Scientist: A lysine on an exposed strand marks this site on the MPN domain of UPF0758 protein CBUD_1789 from Coxiella burnetii. The binder is an antibody Fv, numbered sequentially along each chain.

Target: QLGCTQDAQQLLYAQLRHHESEVFACLFLDNRHRIIQFEKLFYGSINQASVHPREIIKRALYHNSAALIVAHNHPSGVPDPSQADRAATTHLKEALALIDVRLLDHIIIGDRNSFSFAESGLL

Starting antibody: VH: QITLKESGPTLVKPTQTLTLTCTFSGFSLAEPYILASWIRQPPGKALEWLASIVTEDFILNNPSLKSRLTVTKDTSKNQVVLTMTNMDPVDTATYYCARLLGKKGSTEDGSIWGQGTLVTVSS VL: DIQMTQSPSSLSTSVGDRVTITCRASQDIHGDLAWYQQKPGKAPKLLIYAASKLLSGVASRFSGSGSGTDFTFTISSLQPEDVATYFCQQHKTIPWTFGQGTKLEIK

The predicted pose of the binder on its target:
Amino acid sequence: QLGCTQDAQQLLYAQLRHHESEVFACLFLDNRHRIIQFEKLFYGSINQASVHPREIIKRALYHNSAALIVAHNHPSGVPDPSQADRAATTHLKEALALIDVRLLDHIIIGDRNSFSFAESGLL
Amino acid sequence: QITLKESGPTLVKPTQTLTLTCTFSGFSLAEPYILASWIRQPPGKALEWLASIVTEDFILNNPSLKSRLTVTKDTSKNQVVLTMTNMDPVDTATYYCARLLGKKGSTEDGSIWGQGTLVTVSS
Amino acid sequence: DIQMTQSPSSLSTSVGDRVTITCRASQDIHGDLAWYQQKPGKAPKLLIYAASKLLSGVASRFSGSGSGTDFTFTISSLQPEDVATYFCQQHKTIPWTFGQGTKLEIK
């Protein structure tokens, strides 16, 4: 479980670090936490209004996902979560739980490092 | 300063399994935030992404080729290995390994590719 | 899969001329587009990512623009060393897909 989120941080850093505005992406995972799909879904400031659980749920069901890791970047380079990030994460976790999809982590990508909600006990 | 070199057979018969090795020099695959990839280019056609690896348990695969591909990483030998089963003449291509994006802000921020190796699949 | 279509397939022009190459995605990729240069006999080299962001060390005569489905790559003043094939790649979703390339030659 921790190995999965640490591996995800490496992948997601490579995929998101170059964006100059916030981009929200998903790793769709199977029951063994293998990657089914990677998609960038939302562009712009991340909050409950811009992170659309309905759209994420549609994609999760389409891919027959058992679990998700989600991520976004902070153009400032500082990966610490905002209150908006925390609220959006809680909202998404609750929505996914209704369809039996586990949110394994939310990873925030900065310039030199990343922040993991799971590793920090905020998930 | 960082170089990648592909090695392996240049001629393979239909139905055989292809194994190609990518050796990194001037850089350690044990370092974080490195995503090694395999990409191929059939003669006169577009590049086709095959796979990218973080660890053997955390791999992005081209979905159309997933059942035929195995990618492994040996940090002690500084190598990434591609195995592709059931080769067919349509798989004839130049095969590249690459590190697609480096660490933000370094002189190696862009992609680094090997020179490629042509693999011909014929009777 | 997101298909990437480039135009033109080849182009021959003179040193100093402005070169324009276009790339169209089969669905919205926002700004998740990269441009590569591949010189004859060499591996591809990344020039531009995120549609318009020039990598460090890439000459300022190269530029990119566009969003959504339509993207443009421009060389403001063609130099002899720019002879190459240029291709786009979307980086929004896997499988990452590439345009078929535009072969650029000098008259």
């Amino acid at each position: 479980q921790l190995g999965c989120t640490q591996d995800a941080q490496q992948l997601l850093y490579a995929q998101l670090r170059h964006h100059e505005s916030e981009v929200f992406a998903c790793l769709f995972l199977d029951n063994r936490h293998r990657i089914i799909q990677f998609e960038k879904l939302f562009y712009g400031s991340i909050n409950q209004a811009s992170v659309h659980p309905r759209e994420i749920i549609k994609r999760a069901l389409y891919h027959n996902s058992a679990a998700l890791i989600v991520a976004h970047n902070h153009p400032s380079g500082v990966p610490d979560p905002s209150q908006a990030d925390r609220a959006a994460t809680t909202h998404l976790k609750e929505a996914l739980a209704l369809i039996d999809v586990r949110l394994l982590d939310h990873i925030i990508i900065g310039d030199r490092n990343s922040f993991s909600f799971a590793e920090s006990g905020l998930l | 300063q960082i170089t990648l070199k592909e090695s392996g057979p240049t001629l393979v018969k239909p139905t055989q399994t292809l194994t190609l090795t990518c050796t990194f020099s001037g850089f350690s695959l044990a370092e974080p935030y490195i995503l090694a990839s395999w990409i191929r280019q059939p003669p006169g056609k577009a590049l086709e992404w095959l796979a990218s690896i973080v660890t053997e348990d955390f791999i992005l695969n081209n979905p159309s080729l997933k059942s035929r591909l195995t990618v492994t990483k040996d940090t002690s030998k500084n190598q990434v290995v591609l195995t592709m089963t059931n080769m067919d003449p349509v798989d004839t291509a130049t095969y590249y390994c690459a590190r697609l994006l480096g660490k933000k802000g370094s002189t190696e921020d862009g992609s680094i590719w090997g020179q490629g190796t042509l693999v011909t699949v014929s009777s | 899969d997101i298909q990437m279509t480039q135009s033109p397939s080849s182009l021959s022009t003179s040193v100093g001329d402005r070169v324009t190459i276009t790339c169209r995605a089969s669905q919205d990729i926002h700004g998740d587009l990269a441009w590569y240069q591949q010189k004859p006999g060499k591996a591809p080299k990344l020039l531009i990512y995120a549609a318009s962001k020039l990598l460090s060390g890439v000459a300022s005569r190269f530029s990119g623009s566009g969003s959504g489905t339509d993207f443009t790559f421009t060389i403001s003043s063609l130099q002899p060393e720019d002879v190459a094939t240029y291709f786009c790649q979307q980086h929004k979703t896997i499988p990452w897909t590439f345009g078929q390339g535009t072969k650029l030659e000098i008259k």

Colleague: Every structure and binding change here is a computational prediction rather than an observation. Antibody residues are labelled heavy or light; all others are the target's.

Scientist: What about light T93Y and I94M? The threonine touches E39, the isoleucine Q37 and F38.

Colleague: Predicted affinity decreases. Light M94 keeps the backbone hydrogen bonds but loses packing against F38, which may contribute.

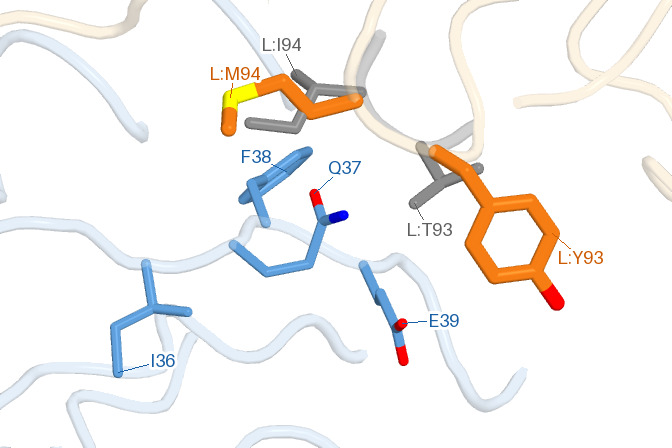
Light T93Y and I94M beside Q37, F38 and E39, with old side chains gray, new ones orange and target residues blue. Only one of the repeated predictions is pictured each time, with dashes for its possible hydrogen bonds; only those that persist from model to model count as bonds in the text.

Scientist: And heavy Y33I and T55R with light T93H? The originals contact Q10 and Y13, D7, and E39, respectively.

Colleague: That is predicted to bind far more weakly. No reliable pose emerges, so contacts cannot explain why.

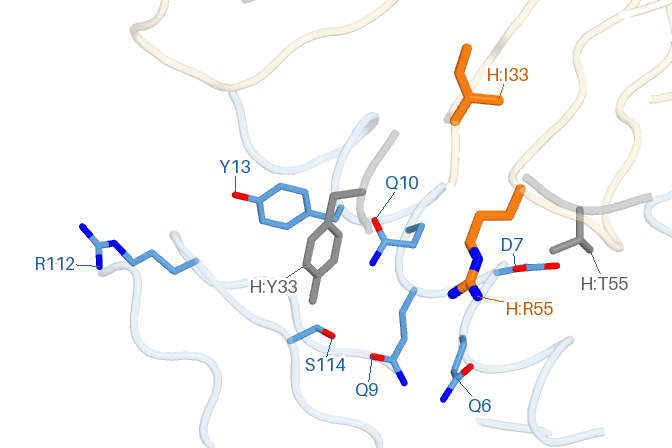
Heavy T55R and Y33I near D7, Q10 and Y13.

Scientist: Heavy P32K, F58M and S106E? The proline grazes Q10, the phenylalanine nestles among residues including L11, L27 and I35, and the serine has no lasting partner.

Colleague: The step is predicted to be neutral. Heavy K32 meets Q10, while heavy M58 keeps L11 and I35 but loses C4 and L27. Methionine seems an adequate hydrophobic substitute.

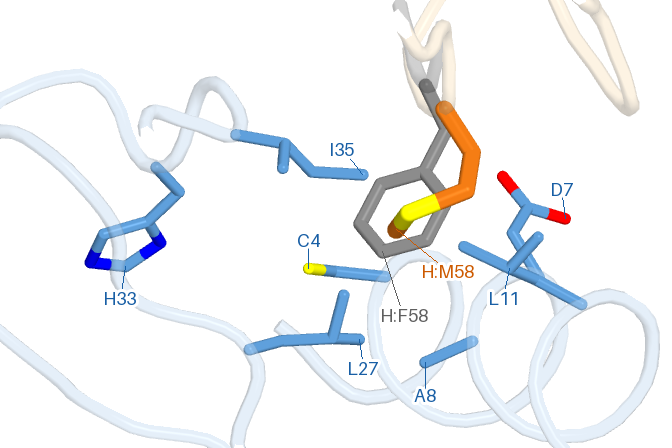
Heavy F58M among C4, L11, L27 and I35.

Scientist: Light H30D, where histidine rests against Y43?

Colleague: It is predicted to be deleterious. The Y43 contact persists, but light K92 loses a hydrogen bond to the K40 backbone. Aspartate may suit the aromatic ring less well.

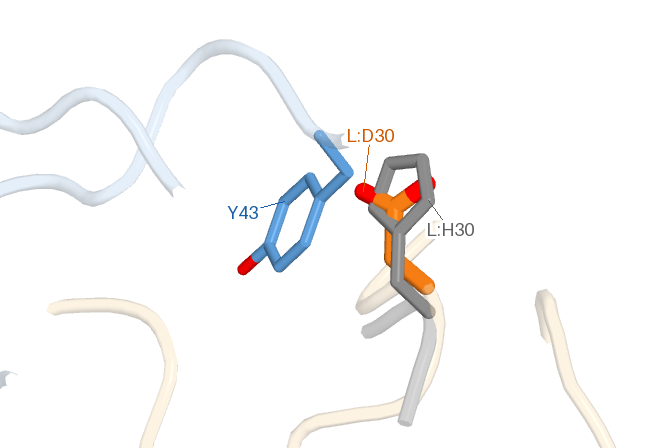
Light H30D beside Y43.

Scientist: Light W96 leans on Q15. What does light W96Y do?

Colleague: Predicted affinity hardly moves. Tyrosine hydrogen-bonds to Q15, perhaps compensating for the lost packing.

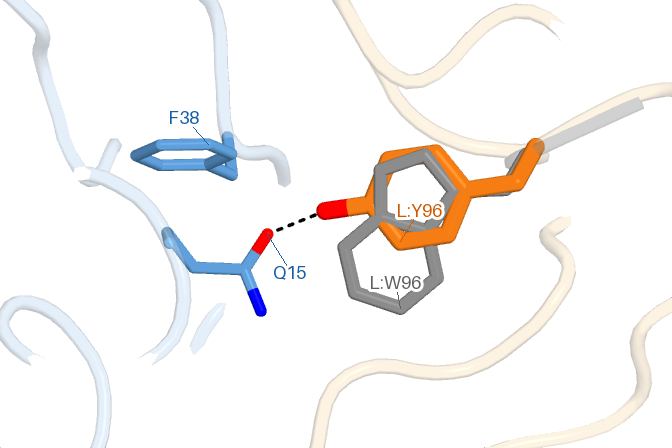
Light W96Y near Q15 and F38.

Scientist: Heavy P32N, D57Q and F58Y? The first two originals brush Q10 and R34, and the third covers the L11 patch.

Colleague: Predicted affinity decreases sharply. Heavy Q57 bonds to the backbone of R32 and H33, but heavy Y58 loses L11 and L27. A hydroxyl may fit this greasy patch poorly, though its effect isn't isolated.

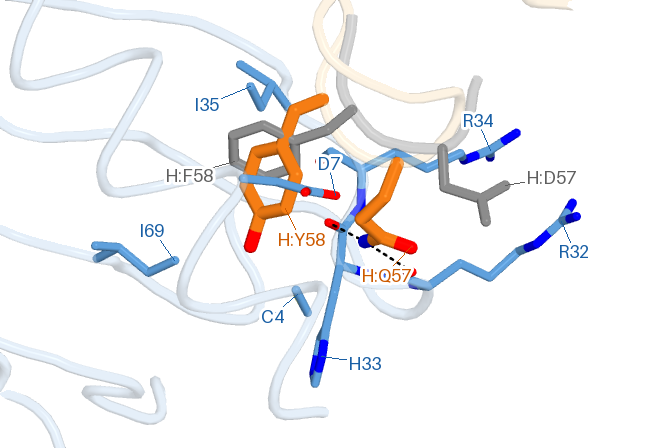
Heavy F58Y and D57Q near D7, R32, H33 and I35.

Scientist: Heavy T55A, L60T and K103H? The threonine hydrogen-bonds to D7, the leucine touches L11 and I35, and the lysine skims R17.

Colleague: This is predicted to bind more weakly. Heavy H103 gains a backbone bond to R17, but losing the D7 bond and leucine's L11 contact probably outweighs it.

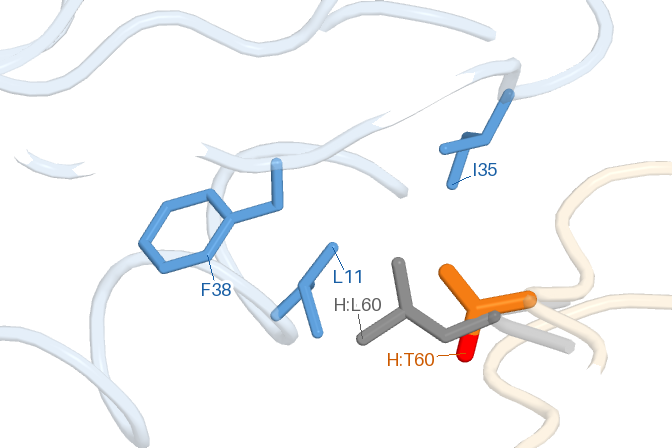
Heavy L60T near L11, I35 and F38.

Scientist: Heavy F58M on the L11 patch again, with light H91D, where the backbone hydrogen-bonds to K40?

Colleague: Predicted affinity increases, and this replaces the start as the parent sequence. Light D91 adds a salt bridge to K40, alongside that of light D32. That seems the likelier cause, since heavy M58 again sheds C4 and L27, but the replacements come together.

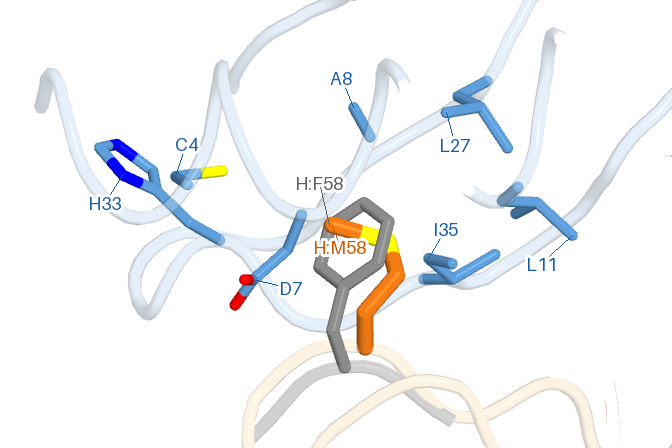
Heavy F58M among C4, L11, L27 and I35.

Scientist: Heavy P32T and M58F with light W96A? The originals lie by Q10, the L11 patch and Q15, respectively.

Colleague: The combination is predicted to be strongly deleterious. Phenylalanine regains L27, but light A96 no longer reaches Q15. Removing so large a ring may leave a gap, although any of the three could contribute.

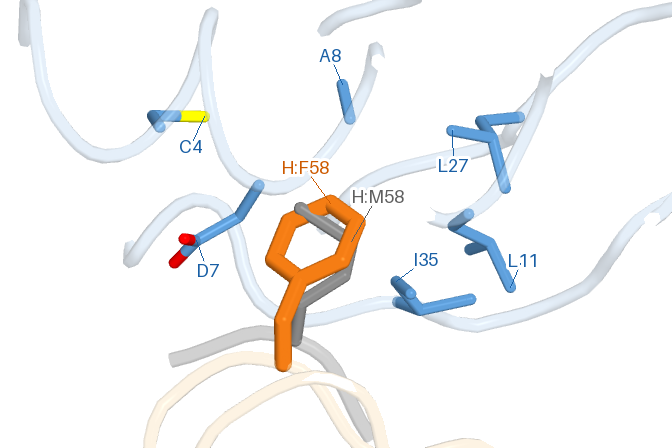
Heavy M58F among A8, L11, L27 and I35.

Scientist: What about heavy L60T alone, where leucine spans L11 and I35?

Colleague: Predicted affinity decreases. Threonine keeps only I35, and heavy M58 also loses L11, suggesting that this patch needs the longer, nonpolar side chain.

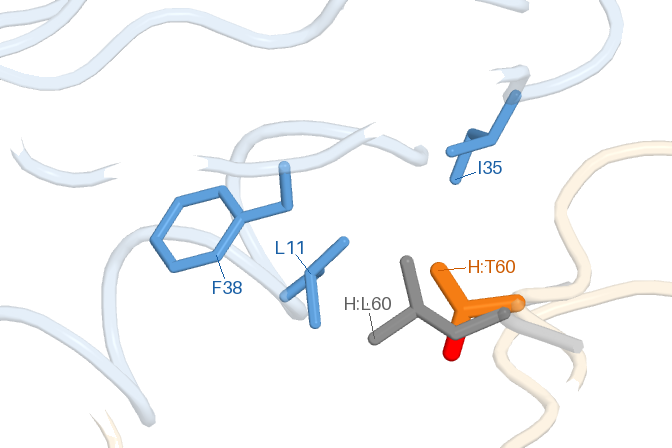
Heavy L60T beside L11, I35 and F38.

Scientist: Light H30L, replacing the histidine against Y43?

Colleague: It is predicted to bind much more weakly. Leucine still touches Y43, while the light D91 backbone bond to K40 and the heavy K104 salt bridge to D111 disappear. Local contacts don't explain so large a drop.

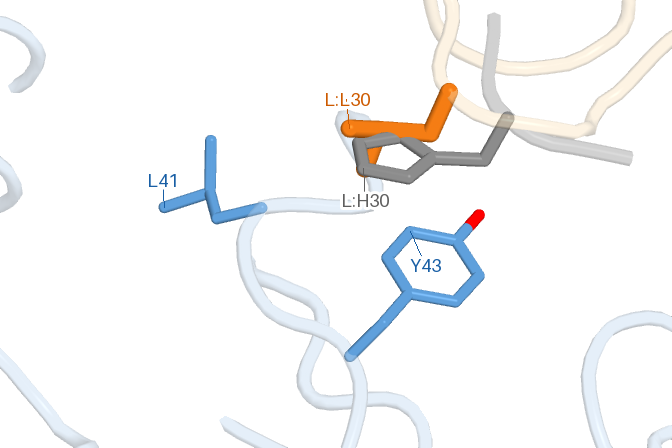
Light H30L near L41 and Y43.

Scientist: Light D91H and I94T? The aspartate pairs with K40, and the isoleucine lies against Q37 and F38.

Colleague: Together they are predicted to be neutral. The salt bridge becomes a hydrogen bond, while light T94 adds bonds to Q37 and the F38 backbone. A loss and a gain may cancel.

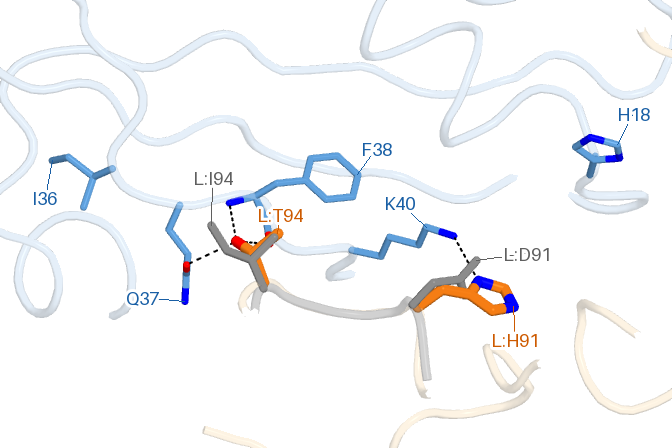
Light I94T and D91H near Q37, F38 and K40.

Scientist: Heavy D57K? That aspartate now sits near D7.

Colleague: It is predicted to bind slightly more tightly and joins the parent sequence. Lysine scarcely contacts D7, so relief of repulsion between two acids is the likely reason.

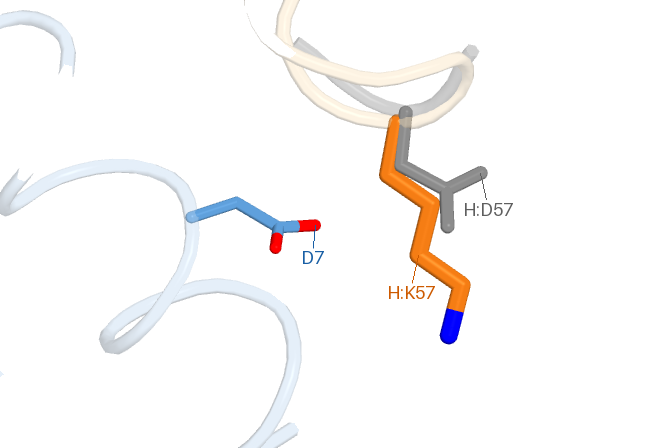
Heavy D57K near D7.

Scientist: Heavy Y33N and G105Q? The tyrosine lies on Q10 and Y13, and the glycine has no stable contact.

Colleague: Predicted affinity is about unchanged. Heavy N33 keeps Y13 and makes a backbone bond to Q10, while heavy Q105 only grazes R17. The ring seems dispensable in this pairing.

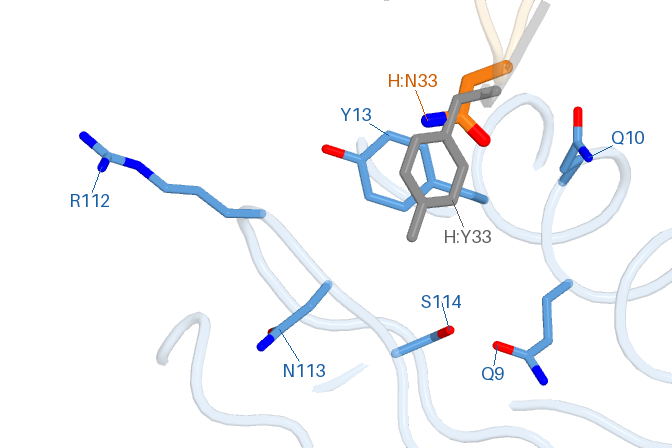
Heavy Y33N near Q10 and Y13.

Scientist: Heavy P32K and S111Y with light I94T? The proline skims Q10, the serine holds nothing steadily, and the isoleucine touches Q37 and F38.

Colleague: This step is predicted to be beneficial, and all three enter the parent sequence. Light T94 trades packing for another hydrogen bond to the F38 backbone. That plausibly helps, as neither heavy replacement gains a firm contact, but the credit cannot be divided.

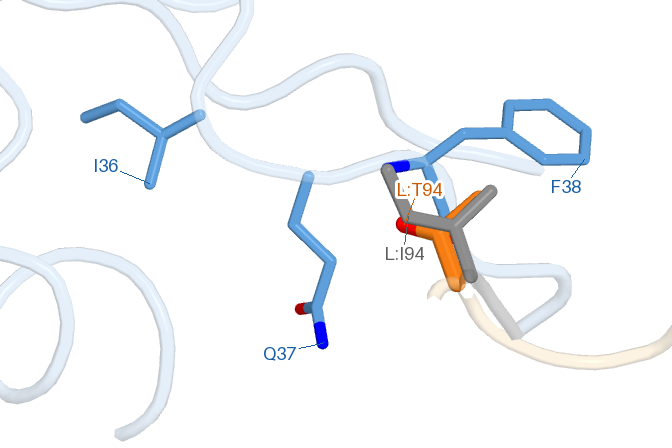
Light I94T beside I36, Q37 and F38.

Scientist: Heavy L101W and light H30S? The leucine brushes R17, and the histidine sits on Y43.

Colleague: The pair is predicted to bind about as tightly as the parent sequence. Tryptophan finds no lasting partner, and serine keeps Y43. Histidine therefore seems replaceable, though contacts don't explain why aspartate and leucine fare worse.

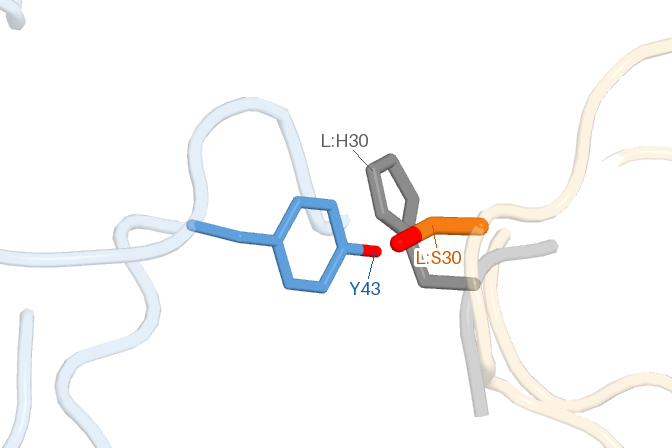
Light H30S beside Y43.

Scientist: Heavy D109W with light H30L? The aspartate forms a salt bridge with R17, and the histidine meets Y43.

Colleague: They are predicted to be deleterious. Tryptophan gives up the bridge to lie against H18, which may hurt. Leucine keeps Y43, but its earlier predicted penalty could account for the decline.

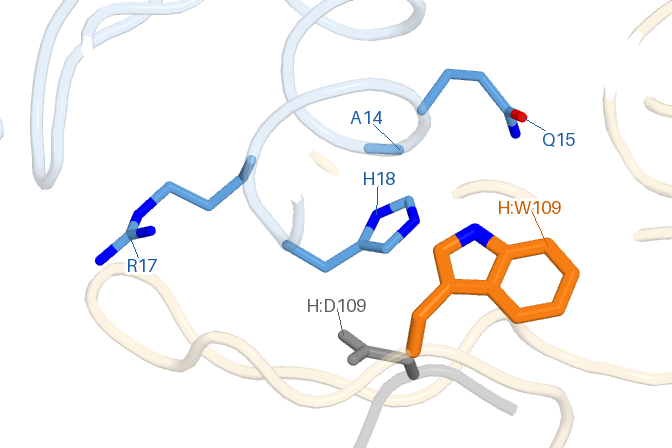
Heavy D109W near R17 and H18.

Scientist: Heavy K103V and light W96Q? The lysine grazes Y13 and R17, and the tryptophan touches Q15.

Colleague: Predicted affinity stays about level. Valine skims R17 and glutamine loses Q15, so that contact seems inessential. Glutamine may fill space that alanine cannot.

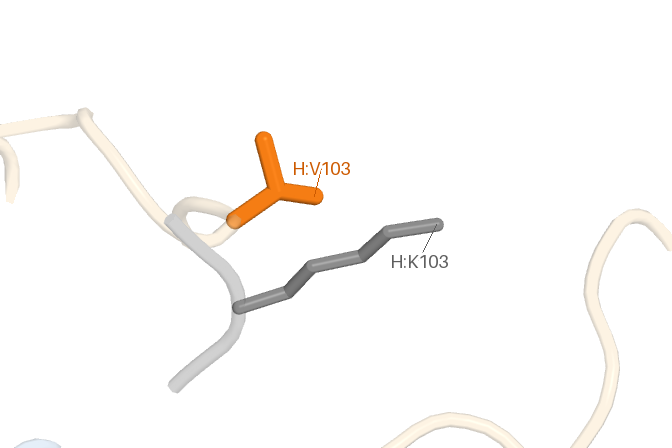
Heavy K103V, with no target residue close enough to draw.

Scientist: Which design is best overall?

Colleague: The one carrying heavy P32K, D57K, F58M and S111Y with light H91D and I94T. It is predicted to bind far more tightly than the start, with a confidently modelled interface.

Final antibody: VH: QITLKESGPTLVKPTQTLTLTCTFSGFSLAEKYILASWIRQPPGKALEWLASIVTEKMILNNPSLKSRLTVTKDTSKNQVVLTMTNMDPVDTATYYCARLLGKKGSTEDGYIWGQGTLVTVSS VL: DIQMTQSPSSLSTSVGDRVTITCRASQDIHGDLAWYQQKPGKAPKLLIYAASKLLSGVASRFSGSGSGTDFTFTISSLQPEDVATYFCQQDKTTPWTFGQGTKLEIK

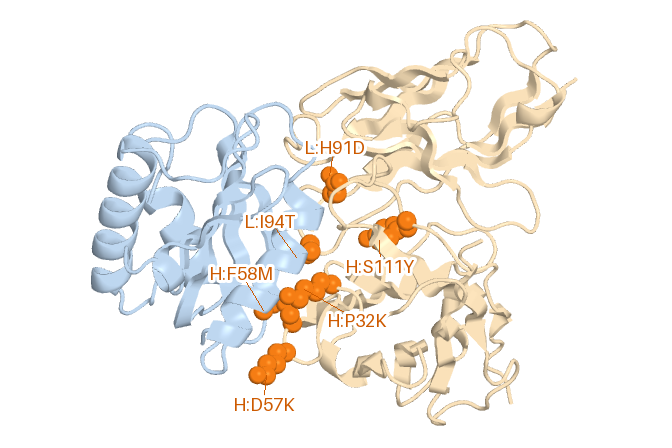
The final complex, target pale blue and antibody pale orange, with side chains that differ from the start as orange spheres.

Scientist: So what does this target want from a binder?

Colleague: Along the strand, the predictions favor polar partners: acids at light 32 and 91 around K40, backbone pairing through light 92 and 94, and threonine at light 94. Over the L11 and I35 patch they favor hydrophobic ones: leucine at heavy 60 and methionine or phenylalanine at heavy 58. The best design also keeps heavy T55 bonded to D7, heavy D109 paired with R17, light K53 with E20, and light H30 against Y43.

They disfavor threonine at heavy 60, aspartate or leucine at light 30 and, mildly, an acid at heavy 57 near D7. Tyrosine at heavy 58 and alanine at light 96 look risky too, though that evidence comes only from combined replacements.